# A nanobody against 5-carboxymethyl-2-hydroxymuconate Delta-isomerase

The starting design was a nanobody that sat with all three CDRs and part of its framework against a patch of helix and loop on 5-carboxymethyl-2-hydroxymuconate Delta-isomerase from Pseudoalteromonas. Nothing here was measured: the structures were predicted, and every outcome was inferred from them.

Target sequence: MPHFILEHSANLPIETEALVSQVQQFACACGLFDPTSVKTRAVAFEHFQLGDGKQGFIHLQIHMMAGRTLEQKQMLTEGALKLLLAKVGEHFALSVHCYDLLSDIYRKN

Starting nanobody: QVQLVESGGGLVQAGGSLRLSCAASGYTSSIVWMGWYRQAPGKERELVAGITATGDYTYYADSVKGRFTISRDNAKNTVYLQMNSLKPEDTAVYYCAALTSSSGYEYYWGQGTQVTVSS

This is the structural model for those sequences.
């Protein structure tokens, strides 16, 4: 059921649709999720300020059901970070974090 | 219980090729993903390649892109790792892994097969 949410500056050097597709591909192939349940999307920020002087940013939020180990979560976030770095390079501030959802309070159709 | 049986490991000279196989059996839930991890002595285990059951999505570690190819047999829950242009750095124990669909997503491991690449 995971949600992959790309929050990013509007100045990416790659088409956002292509980035979404590549994040979806990673999510489906990383071995942690049923591919049919993966949902990936992006939102661009036109107004932003960065303390480190980078050109722009990508922050990837991964919301997933609890139950993965710390090692699995580290593999997930590190792998996603490497993907982002390969796509936009070192002049962008990049970060990834995953969040556990509780099944007892999660609902979907 | 899901059981994963690897084969195809061995000794090979640098620049050579090997093909690993992993056959899954004993599953009661659908297998949704299979892949290969490797672990060299003194290093952390890393995901090398993965493929979804449909074959629609594949993953490769950067260190193996362009040299390794993962594929699956549509009729069986069997995956292959074709390893070309092997380097001494590829020396490791290679583990097959599988993810089944269930409420908890059960993750299964093979026993591992040794790949040794000599210079």
């Amino acid at each position: 059921m995971p949600h992959f949410i790309l929050e990013h500056s509007a100045n990416l050097p790659i088409e956002t649709e292509a980035l979404v597709s590549q994040v979806q591909q990673f999510a489906c192939a990383c071995g942690l999720f049923d591919p049919t349940s993966v949902k990936t999307r992006a939102v661009a920020f036109e107004h932003f300020q960065l303390g480190d002087g980078k050109q722009g940013f990508i922050h990837l939020q991964i919301h997933m059901m609890a139950g993965r180990t710390l090692e699995q979560k580290q593999m997930l976030t590190e792998g996603a970070l490497k993907l982002l770095l390969a796509k936009v390079g070192e002049h962008f501030a990049l970060s990834v974090h995953c969040y556990d959802l509780l099944s007892d309070i999660y609902r979907k159709n | 219980q899901v059981q994963l049986v690897e084969s195809g490991g061995g000794l090979v000279q640098a620049g050579g090729s090997l093909r690993l196989s992993c056959a899954a059996s004993g599953y009661t839930s659908s297998i949704v993903w299979m892949g290969w991890y490797r672990q060299a002595p003194g290093k952390e285990r890393e995901l090398v390649a993965g493929i979804t059951a449909t074959g629609d999505y594949t993953y490769y570690a950067d260190s193996v892109k362009g040299r390794f190819t993962i594929s699956r047999d549509n009729a069986k829950n069997t995956v292959y790792l074709q390893m070309n242009s092997l380097k001494p750095e590829d020396t490791a124990v290679y583990y097959c892994a599988a993810l089944t669909s269930s409420s908890g997503y059960e993750y299964y491991w093979g026993q591992g097969t040794q790949v040794t690449v000599s210079s």

Numbering runs sequentially along each chain and follows no antibody scheme. In CDR1, Trp33 lay against target Ala29, Cys30 and Gly31 and hydrogen-bonded to the Ala29 backbone, while Val32 met target Asp34 and Pro35. From CDR2, Tyr57 and Tyr59 covered the target helix between Gln25 and Ala29, and Thr52 touched target Pro35. CDR3 placed Leu99 on target Leu32 and Phe33, and Tyr105 on target Arg68. In the framework, Tyr37 and Leu47 shared target Met75, and Arg45 formed a salt bridge with target Glu71.

Each round edited the parent sequence, meaning the best design up to that point.

## The helix face and the loop at target Gly31

Round 1 combined Y59L and Y107E. Binder Tyr59 had rested on target Phe26 and Ala29, whereas Tyr107 only grazed target Gly31 and Gln72. The pair ranked lower than the parent sequence. No reliable pose emerged, and the cost could not be assigned to either edit.

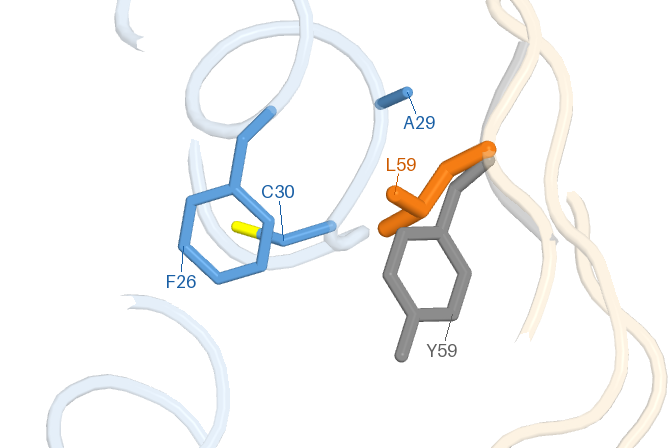
Y59L, overlaid on the parent's pose near target Phe26, Ala29 and Cys30, with the old side chain gray, the new one orange and target residues blue. Here and below, any dashes link polar atoms that lie close in one sampled model; only those that persist from model to model count as bonds in the text.

Round 2 made Y57S, removing a ring that lay across target Gln25, Cys28 and Ala29. The calculation disfavored it and could not place the nanobody with confidence. Serine keeps a hydroxyl, but probably covered too little of the helix.

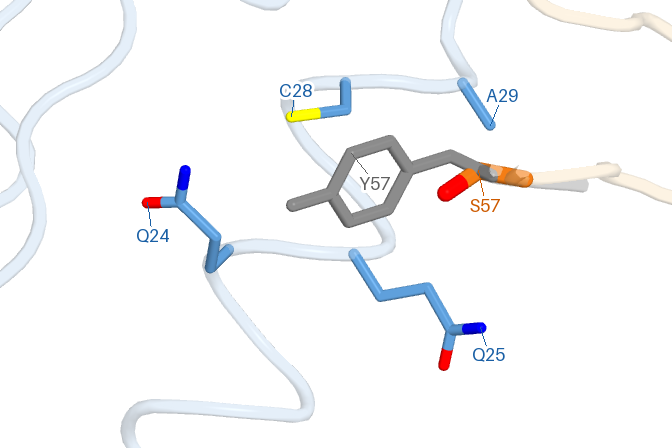
Y57S beside target Gln24, Gln25, Cys28 and Ala29.

In round 3, Y57M replaced the same ring on the helix with a long, flexible, nonpolar side chain. This was predicted to be harmful, and the pose was again uncertain. Hydrophobic character alone seemed a poor substitute for a flat, rigid ring.

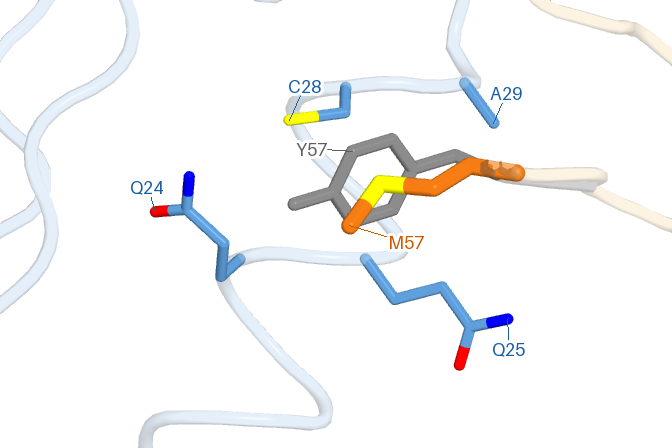
Y57M beside target Gln24, Gln25, Cys28 and Ala29.

Round 4 tried Y107H, at the CDR3 tyrosine that skimmed target Gly31 and Gln72. It ranked far higher and became the parent sequence. His107 hydrogen-bonded to the backbone of target Gly31, suggesting that the smaller ring set a polar group where the loop could use it. Binder Leu99 also shifted from target Phe33 to Gly31. The gain came even though framework Arg45 lost its salt bridge to target Glu71 and framework Glu44 came near that same negative charge.

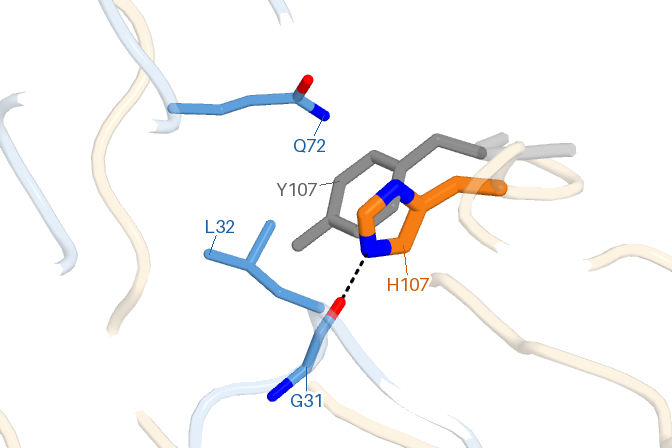
Y107H with target Gly31, Leu32 and Gln72.

## Around target Asp34 and Pro35

Round 5 introduced S101K where the binder's serine had only brushed target Asp34. The variant ranked lower. Lys101 did lie against Asp34 and form a salt bridge, while binder Leu99 moved from target Gly31 back to Phe33. These contacts did not explain the result, although an exposed ion pair often repays little of the cost of desolvating and ordering a lysine.

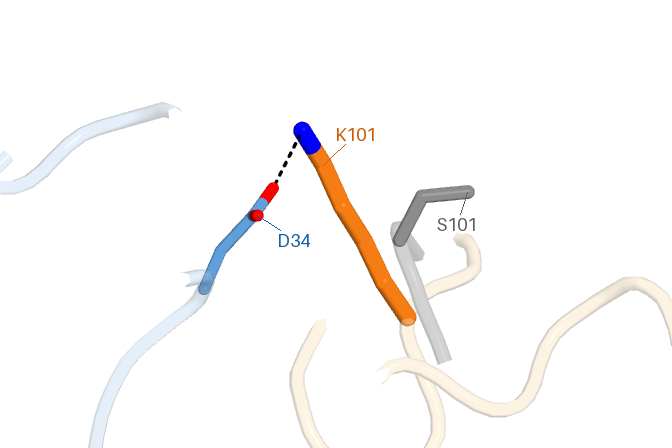
S101K next to target Asp34.

Round 6 tested A53V, at a CDR2 position with no consistent target contact. It was disfavored by the calculation. Valine made no lasting contact either, and binder Leu99 again traded target Gly31 for Phe33. Any effect was presumably indirect, perhaps through the shape of CDR2.

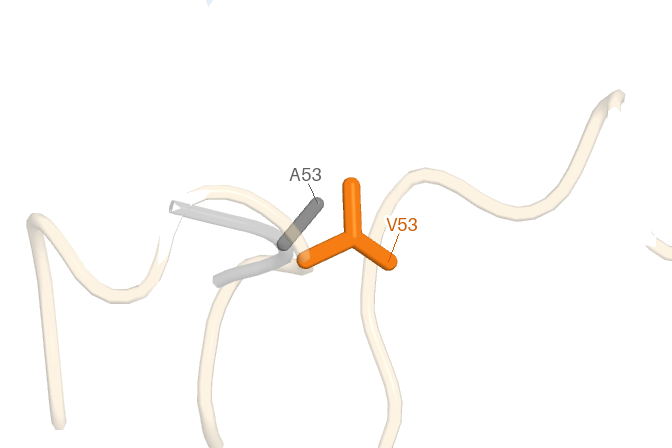
A53V, with no target residue near enough to be drawn.

In round 7 the edit was T52I, at a threonine that by then touched target Cys28 as well as Pro35. It was predicted to be harmless, ranking about level with the parent sequence, and was not kept. Ile52 held both contacts and added target Ala29, so the site appeared to accept a slightly larger branched side chain without needing the hydroxyl.

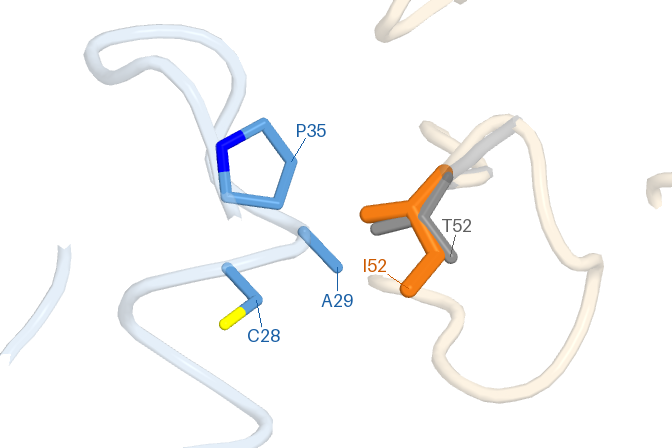
T52I among target Cys28, Ala29 and Pro35.

Round 8 paired T52N with Y105L. Thr52 had sat against target Cys28 and Pro35, and Tyr105 against target Gly67 and Arg68. Together the edits ranked far lower, and no dependable pose was found. A polar amide may have suited the largely nonpolar site at position 52 badly, but this round alone could not separate the two edits.

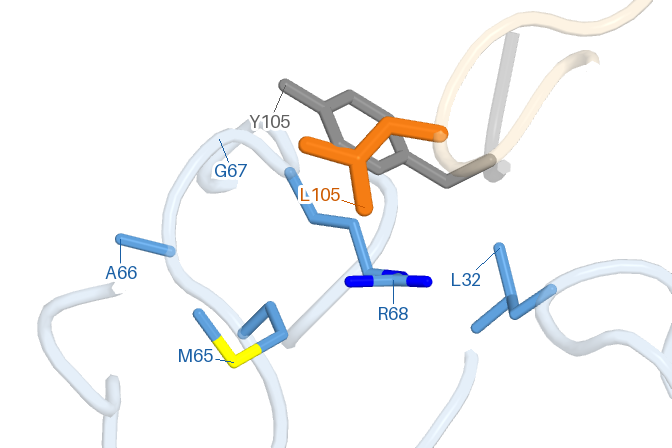
Y105L with target Leu32, Met65, Ala66, Gly67 and Arg68.

## The binder's CDR2 tyrosines and Leu99

Round 9 put Y57S together with L99F. In the parent sequence, Tyr57 covered target Gln25 and Cys28, and Leu99 lay on target Gly31 and Leu32. The combination was predicted to be very harmful, and its placement was unresolved. Y57S had already been disfavored in an earlier background; phenylalanine might have crowded the target loop, but it was never tested alone.

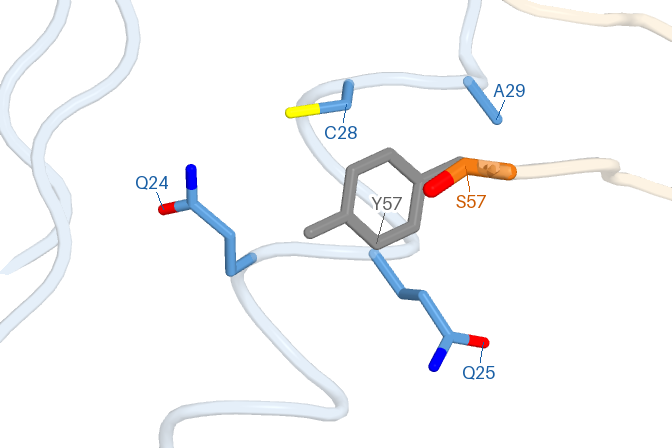
Y57S, overlaid on the parent's pose near target Gln24, Gln25, Cys28 and Ala29.

With Y59W, round 10 enlarged the ring resting on target Phe26 and Ala29. The calculation strongly disfavored it. Trp59 touched the same two residues, so the contacts offered no explanation. Possibly the broader indole fitted the helix surface less comfortably.

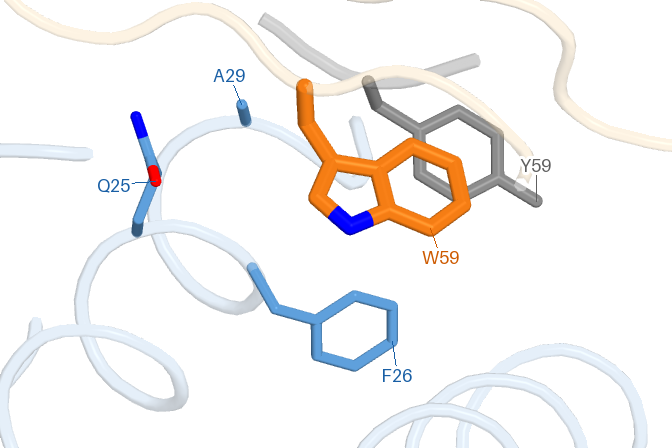
Y59W against target Gln25, Phe26 and Ala29.

Round 11 used Y59G to remove that side chain from target Phe26 and Ala29 altogether. The design ranked lower. Gly59 kept only a glancing contact with Ala29, and binder Leu99 slid from target Gly31 to Phe33. Lost packing and a looser backbone were plausible causes. Since tryptophan had cost more, the fit at this position seemed to matter more than sheer size.

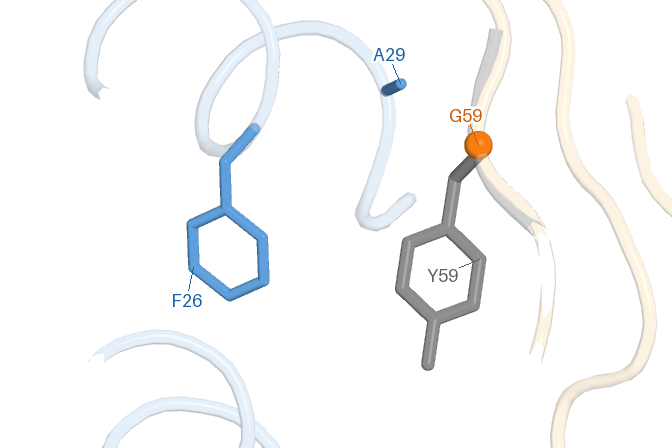
Y59G with target Phe26 and Ala29.

Round 12 made Y57L, at the tyrosine over target Gln25 and Cys28. This edit was predicted to be harmful, although Leu57 still reached both residues. With serine, methionine and leucine all falling short, the likeliest reading was that this part of the helix preferred tyrosine's broad aromatic face.

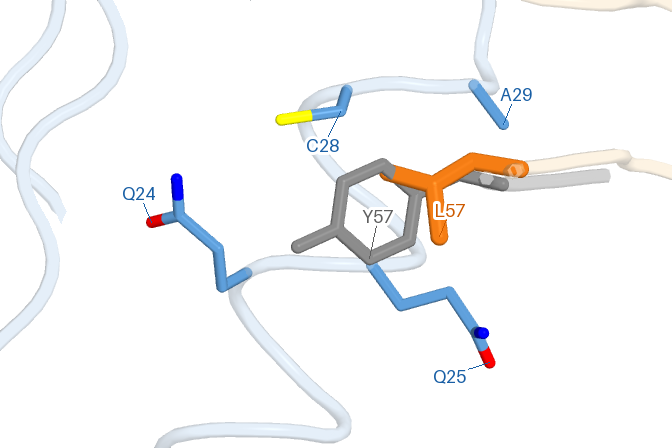
Y57L beside target Gln24, Gln25, Cys28 and Ala29.

Y59S and L99I came together in round 13, changing the ring on target Phe26 and Ala29 and the leucine on target Gly31 and Leu32. The variant ranked far lower and gave no trustworthy pose. Serine probably gave up packing as glycine had, and isoleucine's branch near the backbone may have added strain, but their shares were unknown.

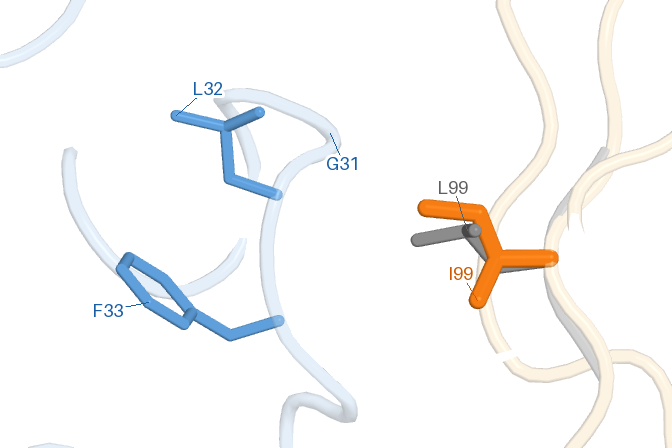
L99I, overlaid on the parent's pose near target Gly31, Leu32 and Phe33.

## The target stretch from Cys28 to Pro35

Round 14 tested Y105L alone, replacing the tyrosine that leaned on target Gly67 and Arg68. It was predicted to be helpful and joined His107 in the parent sequence. Leu105 settled against target Asp34 instead. Binder Ser101 now touched and hydrogen-bonded to Asp34, and Leu99 exchanged target Gly31 for Phe33. The smaller residue may have let CDR3 close in on this loop. The result also pointed to T52N as the damaging edit in round 8, at least alongside Leu105.

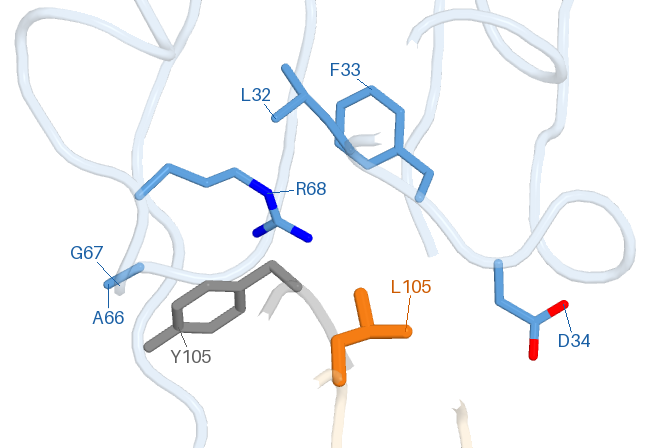
Y105L with target Leu32, Phe33, Asp34, Gly67 and Arg68.

Round 15 combined T52I and S101K. Thr52 had contacted target Cys28 and Pro35, and Ser101 had held its hydrogen bond to target Asp34. The calculation favored the pair, and both were carried forward. Ile52 added target Ala29 and Lys101 formed a salt bridge with Asp34, which binder Val32 no longer touched. Neither edit had helped singly while Tyr105 was present. Leu105 may have changed the setting for the lysine, or the two edits may have cooperated; no variant distinguished these possibilities.

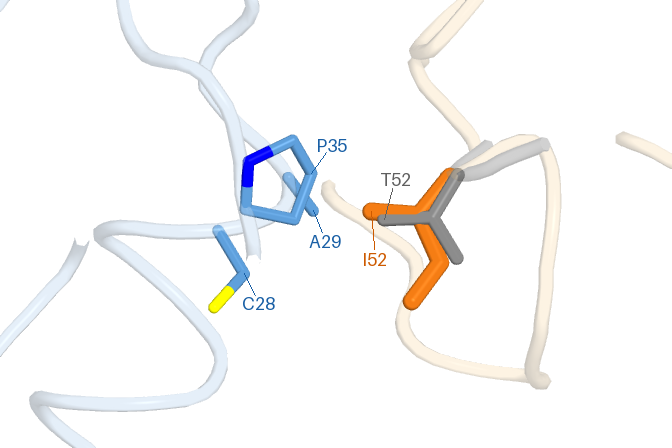
T52I among target Cys28, Ala29 and Pro35.

In round 16, I52Y put an aromatic ring where isoleucine had nestled among target Cys28, Ala29 and Pro35. It ranked far lower, with no well-defined pose. A space that accommodated threonine or isoleucine was probably too small for tyrosine.

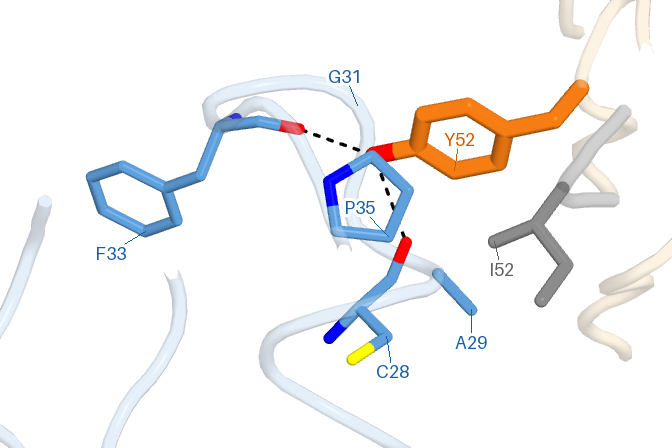
I52Y with target Cys28, Ala29, Gly31, Phe33 and Pro35.

Round 17 made W33Y, at the tryptophan that spanned target Ala29, Cys30 and Gly31 and hydrogen-bonded to the Ala29 backbone. The edit was strongly disfavored by the calculation. Tyr33 touched the same residues but lost the hydrogen bond, suggesting that the indole NH met the backbone in a geometry the tyrosine hydroxyl could not reproduce.

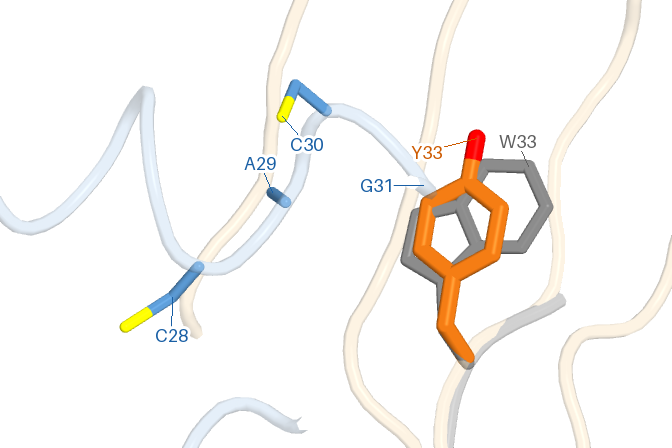
W33Y against target Cys28, Ala29, Cys30 and Gly31.

## The interface as a whole

The best design came from round 15 and carried T52I, S101K, Y105L and Y107H. It ranked far higher than the starting design, and its interface was predicted with confidence.

Final nanobody: QVQLVESGGGLVQAGGSLRLSCAASGYTSSIVWMGWYRQAPGKERELVAGIIATGDYTYYADSVKGRFTISRDNAKNTVYLQMNSLKPEDTAVYYCAALTKSSGLEHYWGQGTQVTVSS

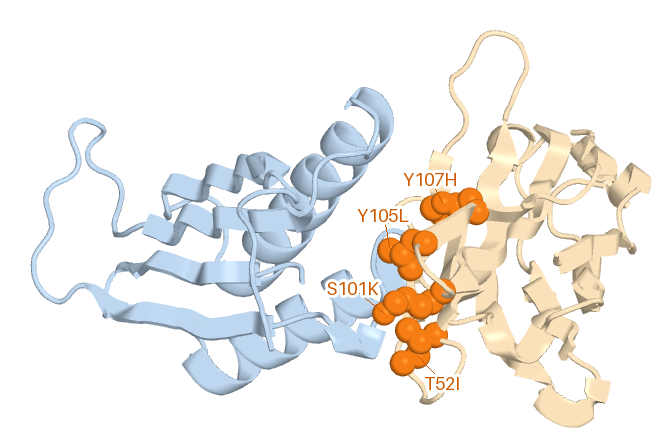
The final complex, with the target pale blue, the binder pale orange and side chains that differ from the start as orange spheres.

The predictions favored a binder that followed the target from Gln24 to Pro35, combining close packing with hydrogen bonds to its exposed backbone. Those bonds came from Trp33 to target Ala29 and from His107 to target Gly31. Along the helix, tyrosine was preferred at binder positions 57 and 59 over every replacement tried, and position 52 suited a compact, branched residue such as isoleucine or threonine. On the target loop from Leu32 to Asp34, the favored design used leucines at binder positions 99 and 105. Lys101 opposite target Asp34 was favored only in the company of Ile52 and Leu105.

The predictions argued against replacing either CDR2 tyrosine, giving up the Trp33 hydrogen bond, putting valine at position 53, or placing a large ring or, probably, a polar amide at 52. They also gave little reason to pursue salt bridges for their own sake: one was lost in a large improvement, and another was gained in a variant that ranked lower.